# A minibinder against ribosomal protein eS24, change by change

The starting design was an 85-residue minibinder that sat with its first two helices against small ribosomal subunit protein eS24 from unclassified Theionarchaea. All structures and outcomes described here were predicted by computer, and none was checked in the lab.

Target sequence: MTTQDRNLFKPNLQTERMEIQIIEEKDNPLLERKEIQLRVIQDAGSPKISDLRKKIAAQLSLDENLFVVQRVYAEYGMNESRCVLKIYNTEERLKAVEAVHVLRKNGLVEVSDESS

Starting binder: SYYYYYYYYAVQLVQDRLTAILERLFPIIKRRNPGMSDEEIRKMLAKRYARAMRRLYRKFPPPEEGEDEEEAIFLRIKRIMALLQ

Co-folded model of the target and the binder:
Amino acid sequence: MTTQDRNLFKPNLQTERMEIQIIEEKDNPLLERKEIQLRVIQDAGSPKISDLRKKIAAQLSLDENLFVVQRVYAEYGMNESRCVLKIYNTEERLKAVEAVHVLRKNGLVEVSDESS
Amino acid sequence: SYYYYYYYYAVQLVQDRLTAILERLFPIIKRRNPGMSDEEIRKMLAKRYARAMRRLYRKFPPPEEGEDEEEAIFLRIKRIMALLQ
Repeated sequence: MTTQDRNLFKPNLQTERMEIQIIEEKDNPLLERKEIQLRVIQDAGSPKISDLRKKIAAQLSLDENLFVVQRVYAEYGMNESRCVLKIYNTEERLKAVEAVHVLRKNGLVEVSDESS
Repeated sequence: SYYYYYYYYAVQLVQDRLTAILERLFPIIKRRNPGMSDEEIRKMLAKRYARAMRRLYRKFPPPEEGEDEEEAIFLRIKRIMALLQ
């Protein structure tokens, strides 16, 4: 890897076992969210959403209540995958737009959501 | 995992198309409801988006972790892709 490649990836993006690359960003003004395609490279199997969320929150200085991550593509026979990161302006908008199973997968559904 | 890729890829295509449809509706709603703010219209369309997506996921459930009924997953993918035609 050249020095320029390291400049494309902020040093704190990389852990010993996981690397995240931003491929593409686009705005969705209608839903008031930003959509970012991520390439995730990991030596041991598919990345767990919880680990990925922690790394994303740290790298992008994001509140974990303001985004969801969904896996979109896993390269067969490779140690990399594609994910979509969806970042909202408010928690209210995120919970209004995203389906419950996506929220649950991202740990955003409370244990007490047995809701009276 | 091979079928899991195609399922979420198909869903992403539906989300993009739904967003584009709703974006085209925005100016029509604005013209017919001049008293509504842009934010009110976006909230209305976001609810419509969310309702449509909930219906999609209910009708074509995402594959579960460890599910090995590949033919059933593939059929759901084909039916989702048919919505785009």

Along binder helix 1, Tyr8 rested on the target's Val72, Gln15 hydrogen-bonded to its Lys86, and Asp16 formed a salt bridge with its Lys26. The binder's Leu22, Glu23, Arg42 and Leu45 gathered around Leu30 in a target helix. From helix 2, Tyr49 lay against the target's Leu31 and Val97 and hydrogen-bonded to its Arg33, while Tyr57 covered its Ala99 and His101.

## Around the target's Leu30, Leu31 and Lys86

The first mutant, Y49R, ranked far lower than the starting design. Tyrosine had offered a ring to the target's Leu31 and Val97 and a hydrogen bond to its Arg33, whereas with arginine the binder could not be placed reliably. A positive charge probably suited neither the hydrophobic patch nor the neighbouring arginine.

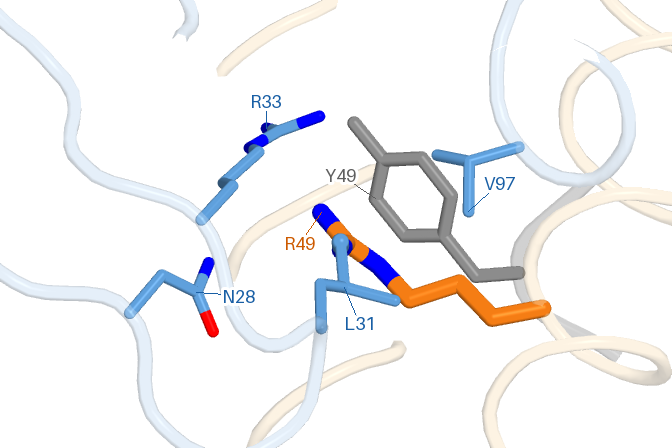
Y49R, with the old side chain in gray, the new one in orange, and target residues Asn28, Leu31, Arg33 and Val97 in blue. These views use one predicted model apiece and draw its polar contacts as dashes; some don't hold up in repeat predictions, and the text doesn't count them.

E23V, in helix 1, left the ranking about where it was and was not kept. Valine leaned on the target's Leu30 as glutamate had, which suggested that this contact needed some hydrocarbon surface but no charge.

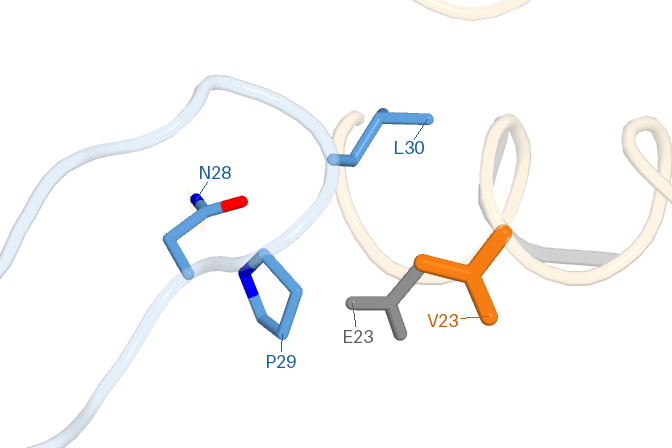
E23V beside target residues Asn28, Pro29 and Leu30.

With Y49D, the design ranked far lower. No dependable arrangement of the complex emerged. Although aspartate could in principle pair with the target's Arg33, it was probably too short and too polar to replace a ring lying over Leu31 and Val97.

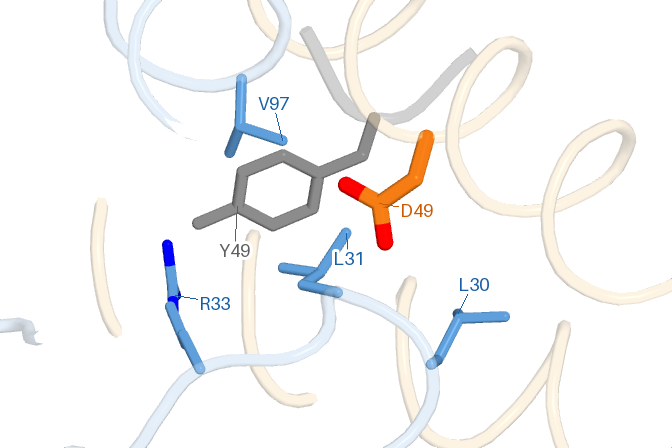
Y49D among target residues Leu30, Leu31, Arg33 and Val97.

Q15Y ranked far below the starting design. The glutamine's hydrogen bond to the target's Lys86 disappeared, and the tyrosine only grazed Arg33 and Glu35 on a target strand. The larger side chain apparently gave up a polar partner without finding useful packing in return.

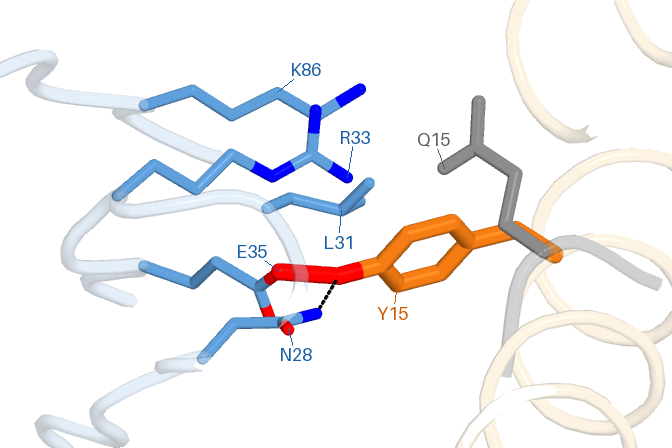
Q15Y near target residues Arg33, Glu35 and Lys86.

Combining Y5E with Y49I sent the design far down the ranking. The binder shifted, and Glu5 formed a salt bridge with the target's Arg71 and rested on its Val72, which Tyr5 had only brushed. Ile49 met the target's Leu30 and Leu31 but lacked the tyrosine's contacts with Arg33 and Val97, and binder Ala50 also left Val97. These losses were a plausible cause, though neither change was tried alone.

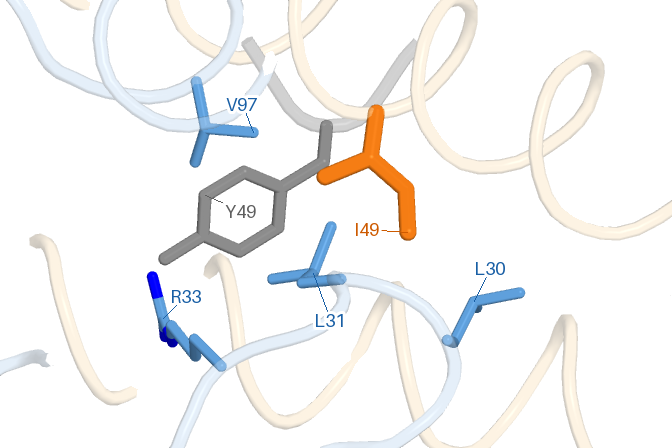
Y49I with target residues Leu30, Leu31, Arg33 and Val97.

The mutant carrying R42I and Y49L ranked far lower too. Where binder Arg42 and Tyr49 had covered the target's Leu30, Leu31 and Val97, there was now no trustworthy placement to inspect. Hydrophobic character at both positions was apparently not enough.

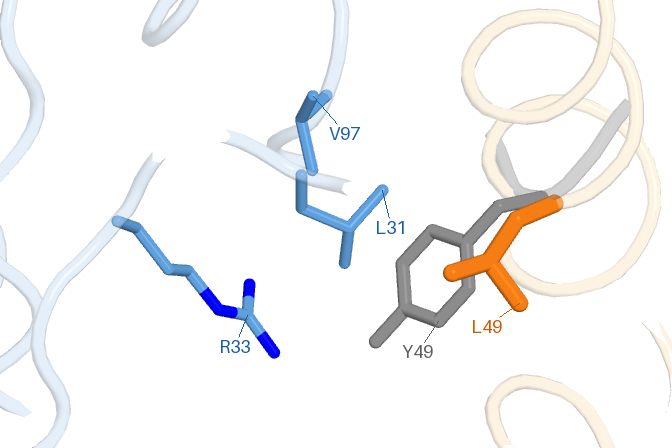
Y49L, laid onto the earlier design's pose, with target residues Leu31, Arg33 and Val97.

## The target's Arg93 and Val97, and the binder's helices

K43A, in helix 2, ranked higher and became the best design so far, so later mutants carried it. Lysine and alanine alike only skimmed the target's Arg93. Farther away, binder Tyr6 gained contact with the target's Tyr73, and binder Tyr8 with its Gln70. Removing a positive charge near Arg93 may have helped, but the local contacts did not really explain the gain.

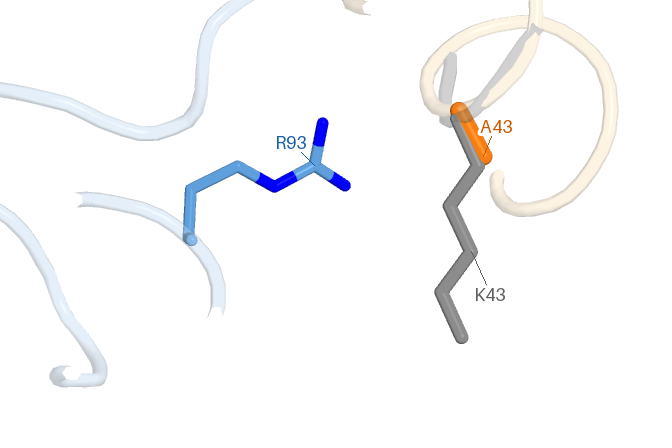
K43A next to target residue Arg93.

R42F together with Y49R ranked far below this new design. Binder Arg42 had been lying on the target's Leu30 and pairing with its Glu32, while Phe42 found no lasting partner. The binder adopted a different pose, in which Arg49 hydrogen-bonded to the backbone of the target's Ala96. That bond seemed poor compensation for what both original residues had supplied.

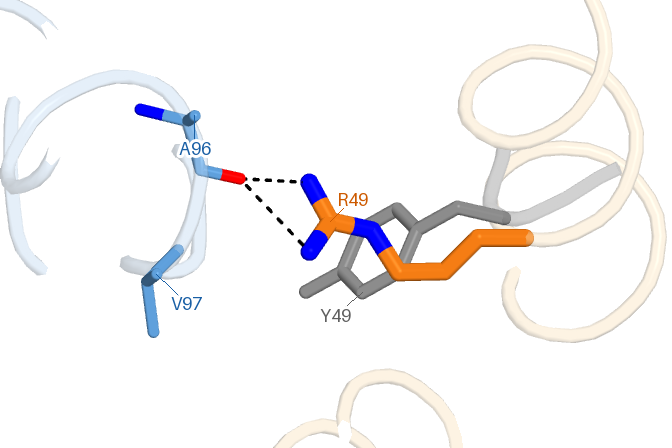
Y49R, with the old binder laid onto the new pose, near target residues Ala96 and Val97.

R17K made no real difference to the ranking and was dropped. Neither side chain at this helix 1 position held a contact with the target, and the charge stayed the same.

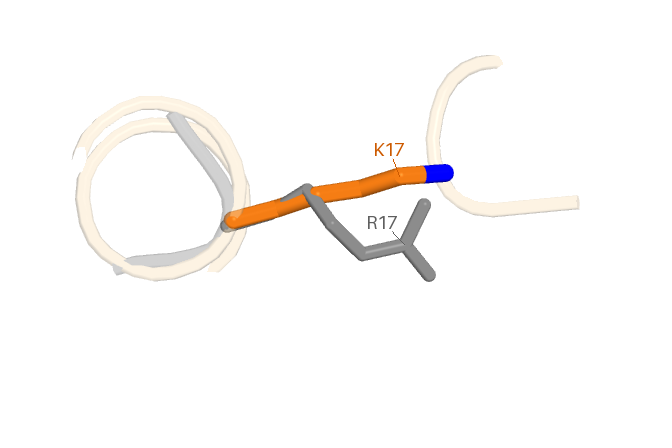
R17K, with no target residue close enough to be drawn.

Y49V ranked far lower than the best design so far. Valine still touched the target's Leu31 but reached neither Val97 nor Arg33. Binder Gln15 switched its hydrogen bond from the target's Lys86 to Arg33, and the recently gained contacts of binder Tyr6 and Tyr8 vanished. New contacts with the target's Pro29 and Leu30 did not make up the difference. As a lone change, this was good evidence that a small hydrophobic residue could do only part of the tyrosine's job.

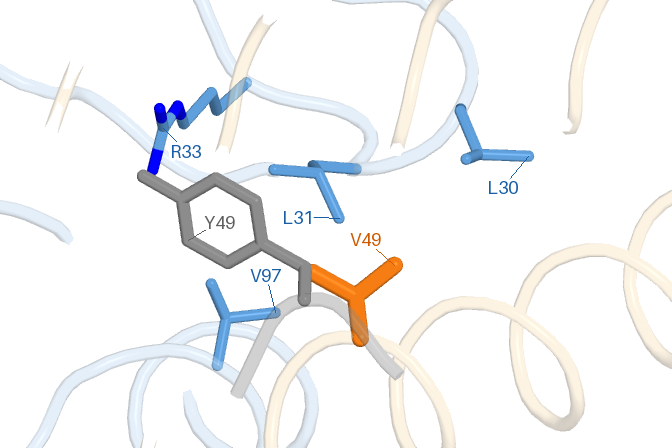
Y49V facing target residues Leu30, Leu31, Arg33 and Val97.

## The target's Arg71 loop and Lys86

The pair Y2V and E65Q ranked about level with the best design so far and was not retained. Binder position 2 had no stable target contact in either form. In a binder loop, Glu65 had been only just within reach of the target's Arg71, so little was lost when glutamine made no lasting contact.

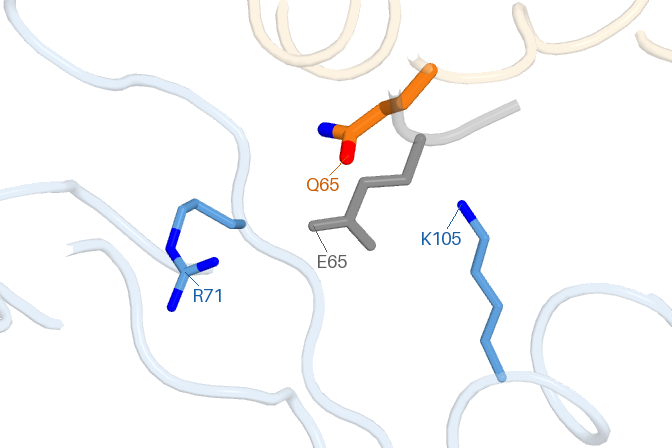
E65Q near target residues Arg71 and Lys105.

Q15M with L45G produced a far lower ranking. Methionine did not replace the hydrogen bond to the target's Lys86, and glycine removed most of position 45's contact with its Leu30. Binder Asp16 also lost its salt bridge to the target's Lys26, although binder Met53 picked up Ala99. Glycine may additionally have loosened helix 2, but the effects of the two changes could not be separated.

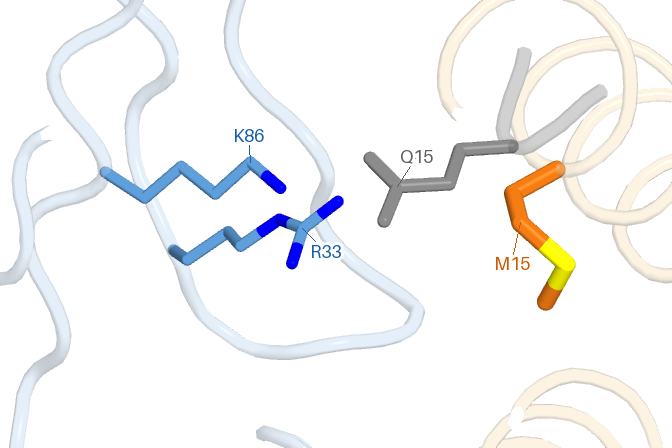
Q15M with target residues Arg33 and Lys86.

After Y8V the ranking was essentially unchanged, and the tyrosine stayed. Valine maintained the contacts with the target's Gln70 and Val72, so a ring seemed unnecessary here. Elsewhere the binder gained a contact with the target's Lys105, while its own Tyr6 and Ala50 lost their partners.

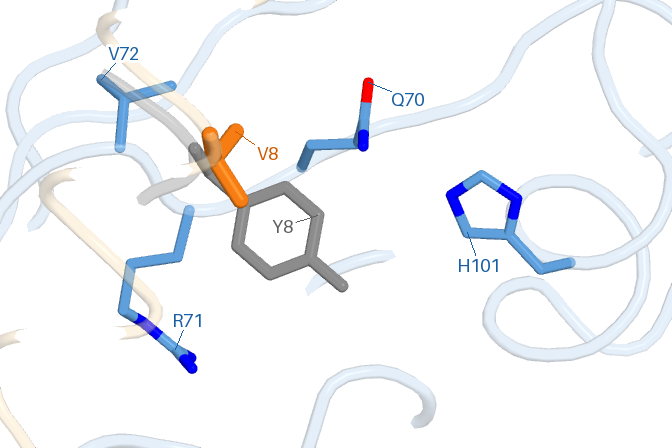
Y8V beside target residues Gln70, Arg71, Val72 and His101.

Q15E and E65W together ranked higher, and both joined K43A in the best design so far. Where glutamine had hydrogen-bonded to the target's Lys86, Glu15 formed salt bridges with both Lys86 and Arg71. Trp65 settled against the target's His101, replacing a glutamate that had hardly engaged the target. The binder shifted, bringing its Arg42 more snugly against the target's Glu32 and giving up the contacts of Tyr6 with target Tyr73 and Tyr8 with target Gln70. An acid between basic residues and a ring against histidine both made chemical sense, but neither could be credited alone.

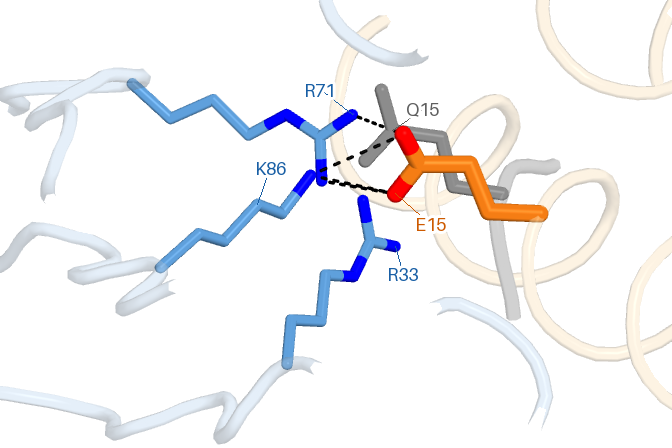
Q15E among target residues Arg33, Arg71 and Lys86.

## The charged patch at the target's Glu32 and Arg93

R42F, made by itself on that design, ranked far lower. Arginine had lain along the target's Leu30 and Glu32 and formed a salt bridge with the latter, despite the target's Arg93 nearby. With phenylalanine, the complex had no convincing pose. The site probably favored a flexible hydrocarbon stem ending in a positive charge.

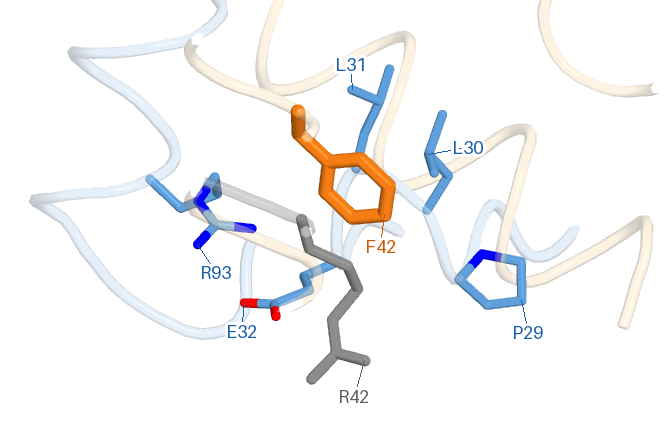
R42F, laid onto the earlier design's pose, with target residues including Leu30, Glu32 and Arg93.

The charge reversals E39K and R54E, made together, neither raised nor lowered the ranking appreciably and were left behind. Binder Glu39 had paired with the target's Arg93 while sitting close to its Glu32, and lysine scarcely reached either, so an attraction and a repulsion may have disappeared together. Glu54 just brushed the target's Ala99 and Val100, where arginine had held no contact. Binder Trp65 came off the target's His101 without evident cost.

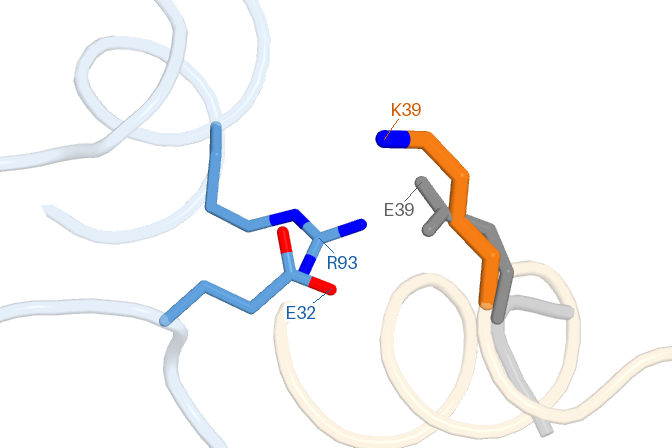
E39K with target residues Glu32 and Arg93.

## Near the target's His101 and Arg71

V11M combined with Y57N ranked far lower. Binder Val11 had made only marginal contact with the target's Arg71, and methionine made none that lasted. Tyr57 had covered the target's Ala99 and His101, whereas asparagine hardly reached His101. Binder Glu15 also lost its bridge to Arg71, and Trp65 its hold on His101. Removing the ring looked the likelier cause, though it was not tested separately.

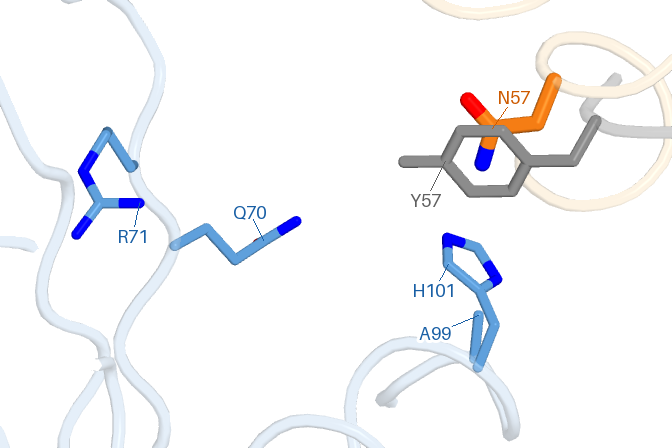
Y57N near target residues Gln70, Arg71, Ala99 and His101.

With S1T and Q12Y, the design ranked lower. Binder position 1 had no steady partner before or after. Gln12 had hydrogen-bonded to the target's Arg71, while tyrosine instead bonded to its Gln37 and lay against its Val84. Binder Asp16 no longer sat near the like-charged target Glu35, but Glu15 lost the target's Arg71 and Trp65 lost its His101. The new contacts seemed worth less than the network they displaced.

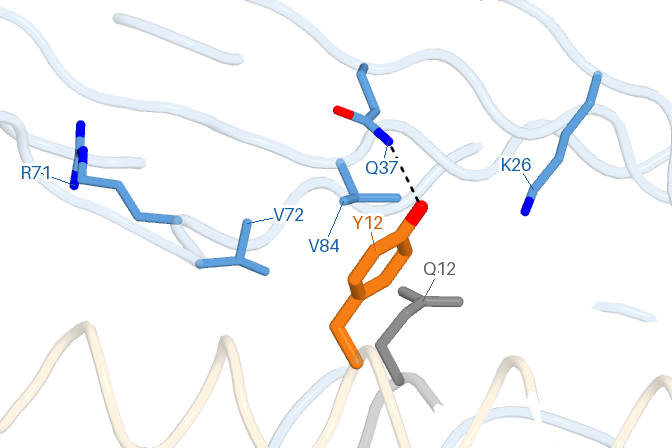
Q12Y with target residues including Gln37, Arg71 and Val84.

## The interface as a whole

The best design overall carried Q15E, K43A and E65W. It ranked far higher than the start, and its interface was predicted with confidence.

Final binder: SYYYYYYYYAVQLVEDRLTAILERLFPIIKRRNPGMSDEEIRAMLAKRYARAMRRLYRKFPPPEWGEDEEEAIFLRIKRIMALLQ

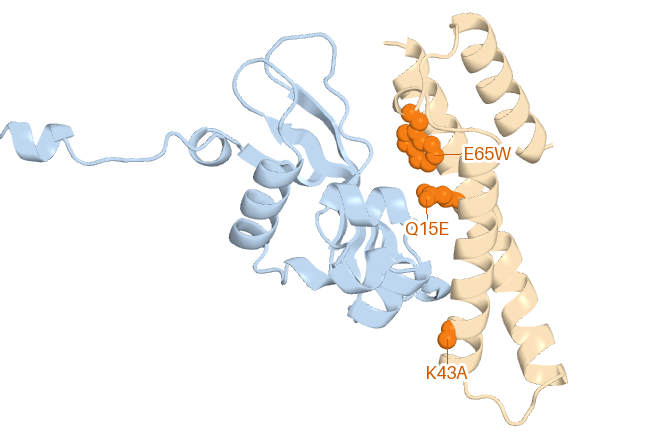
The final complex, with the target in pale blue, the binder in pale orange, and the side chains changed by Q15E, K43A and E65W as orange spheres.

On binder helix 2, the predictions favored tyrosine at position 49, spanning the target's Leu31 and Val97 while hydrogen-bonding to its Arg33, and arginine at 42, serving both its Leu30 and Glu32. Alanine was preferred to lysine at 43. Evidence from paired changes also supported keeping binder Leu45 against the target's Leu30, and Tyr57 over its Ala99 and His101.

On helix 1, they favored polar partners for the target's Arg71 and Lys86, namely Gln12 and Glu15, the latter tested only alongside the loop's Trp65 against target His101. Binder positions 8 and 23 accepted valine, and the changes tried at 2, 17, 39 and 54 were tolerated.

For predicted binding, the things to avoid were charged or aliphatic replacements for Tyr49, a purely hydrophobic residue at 42, and side chains at 12 or 15 that abandoned the target's basic residues.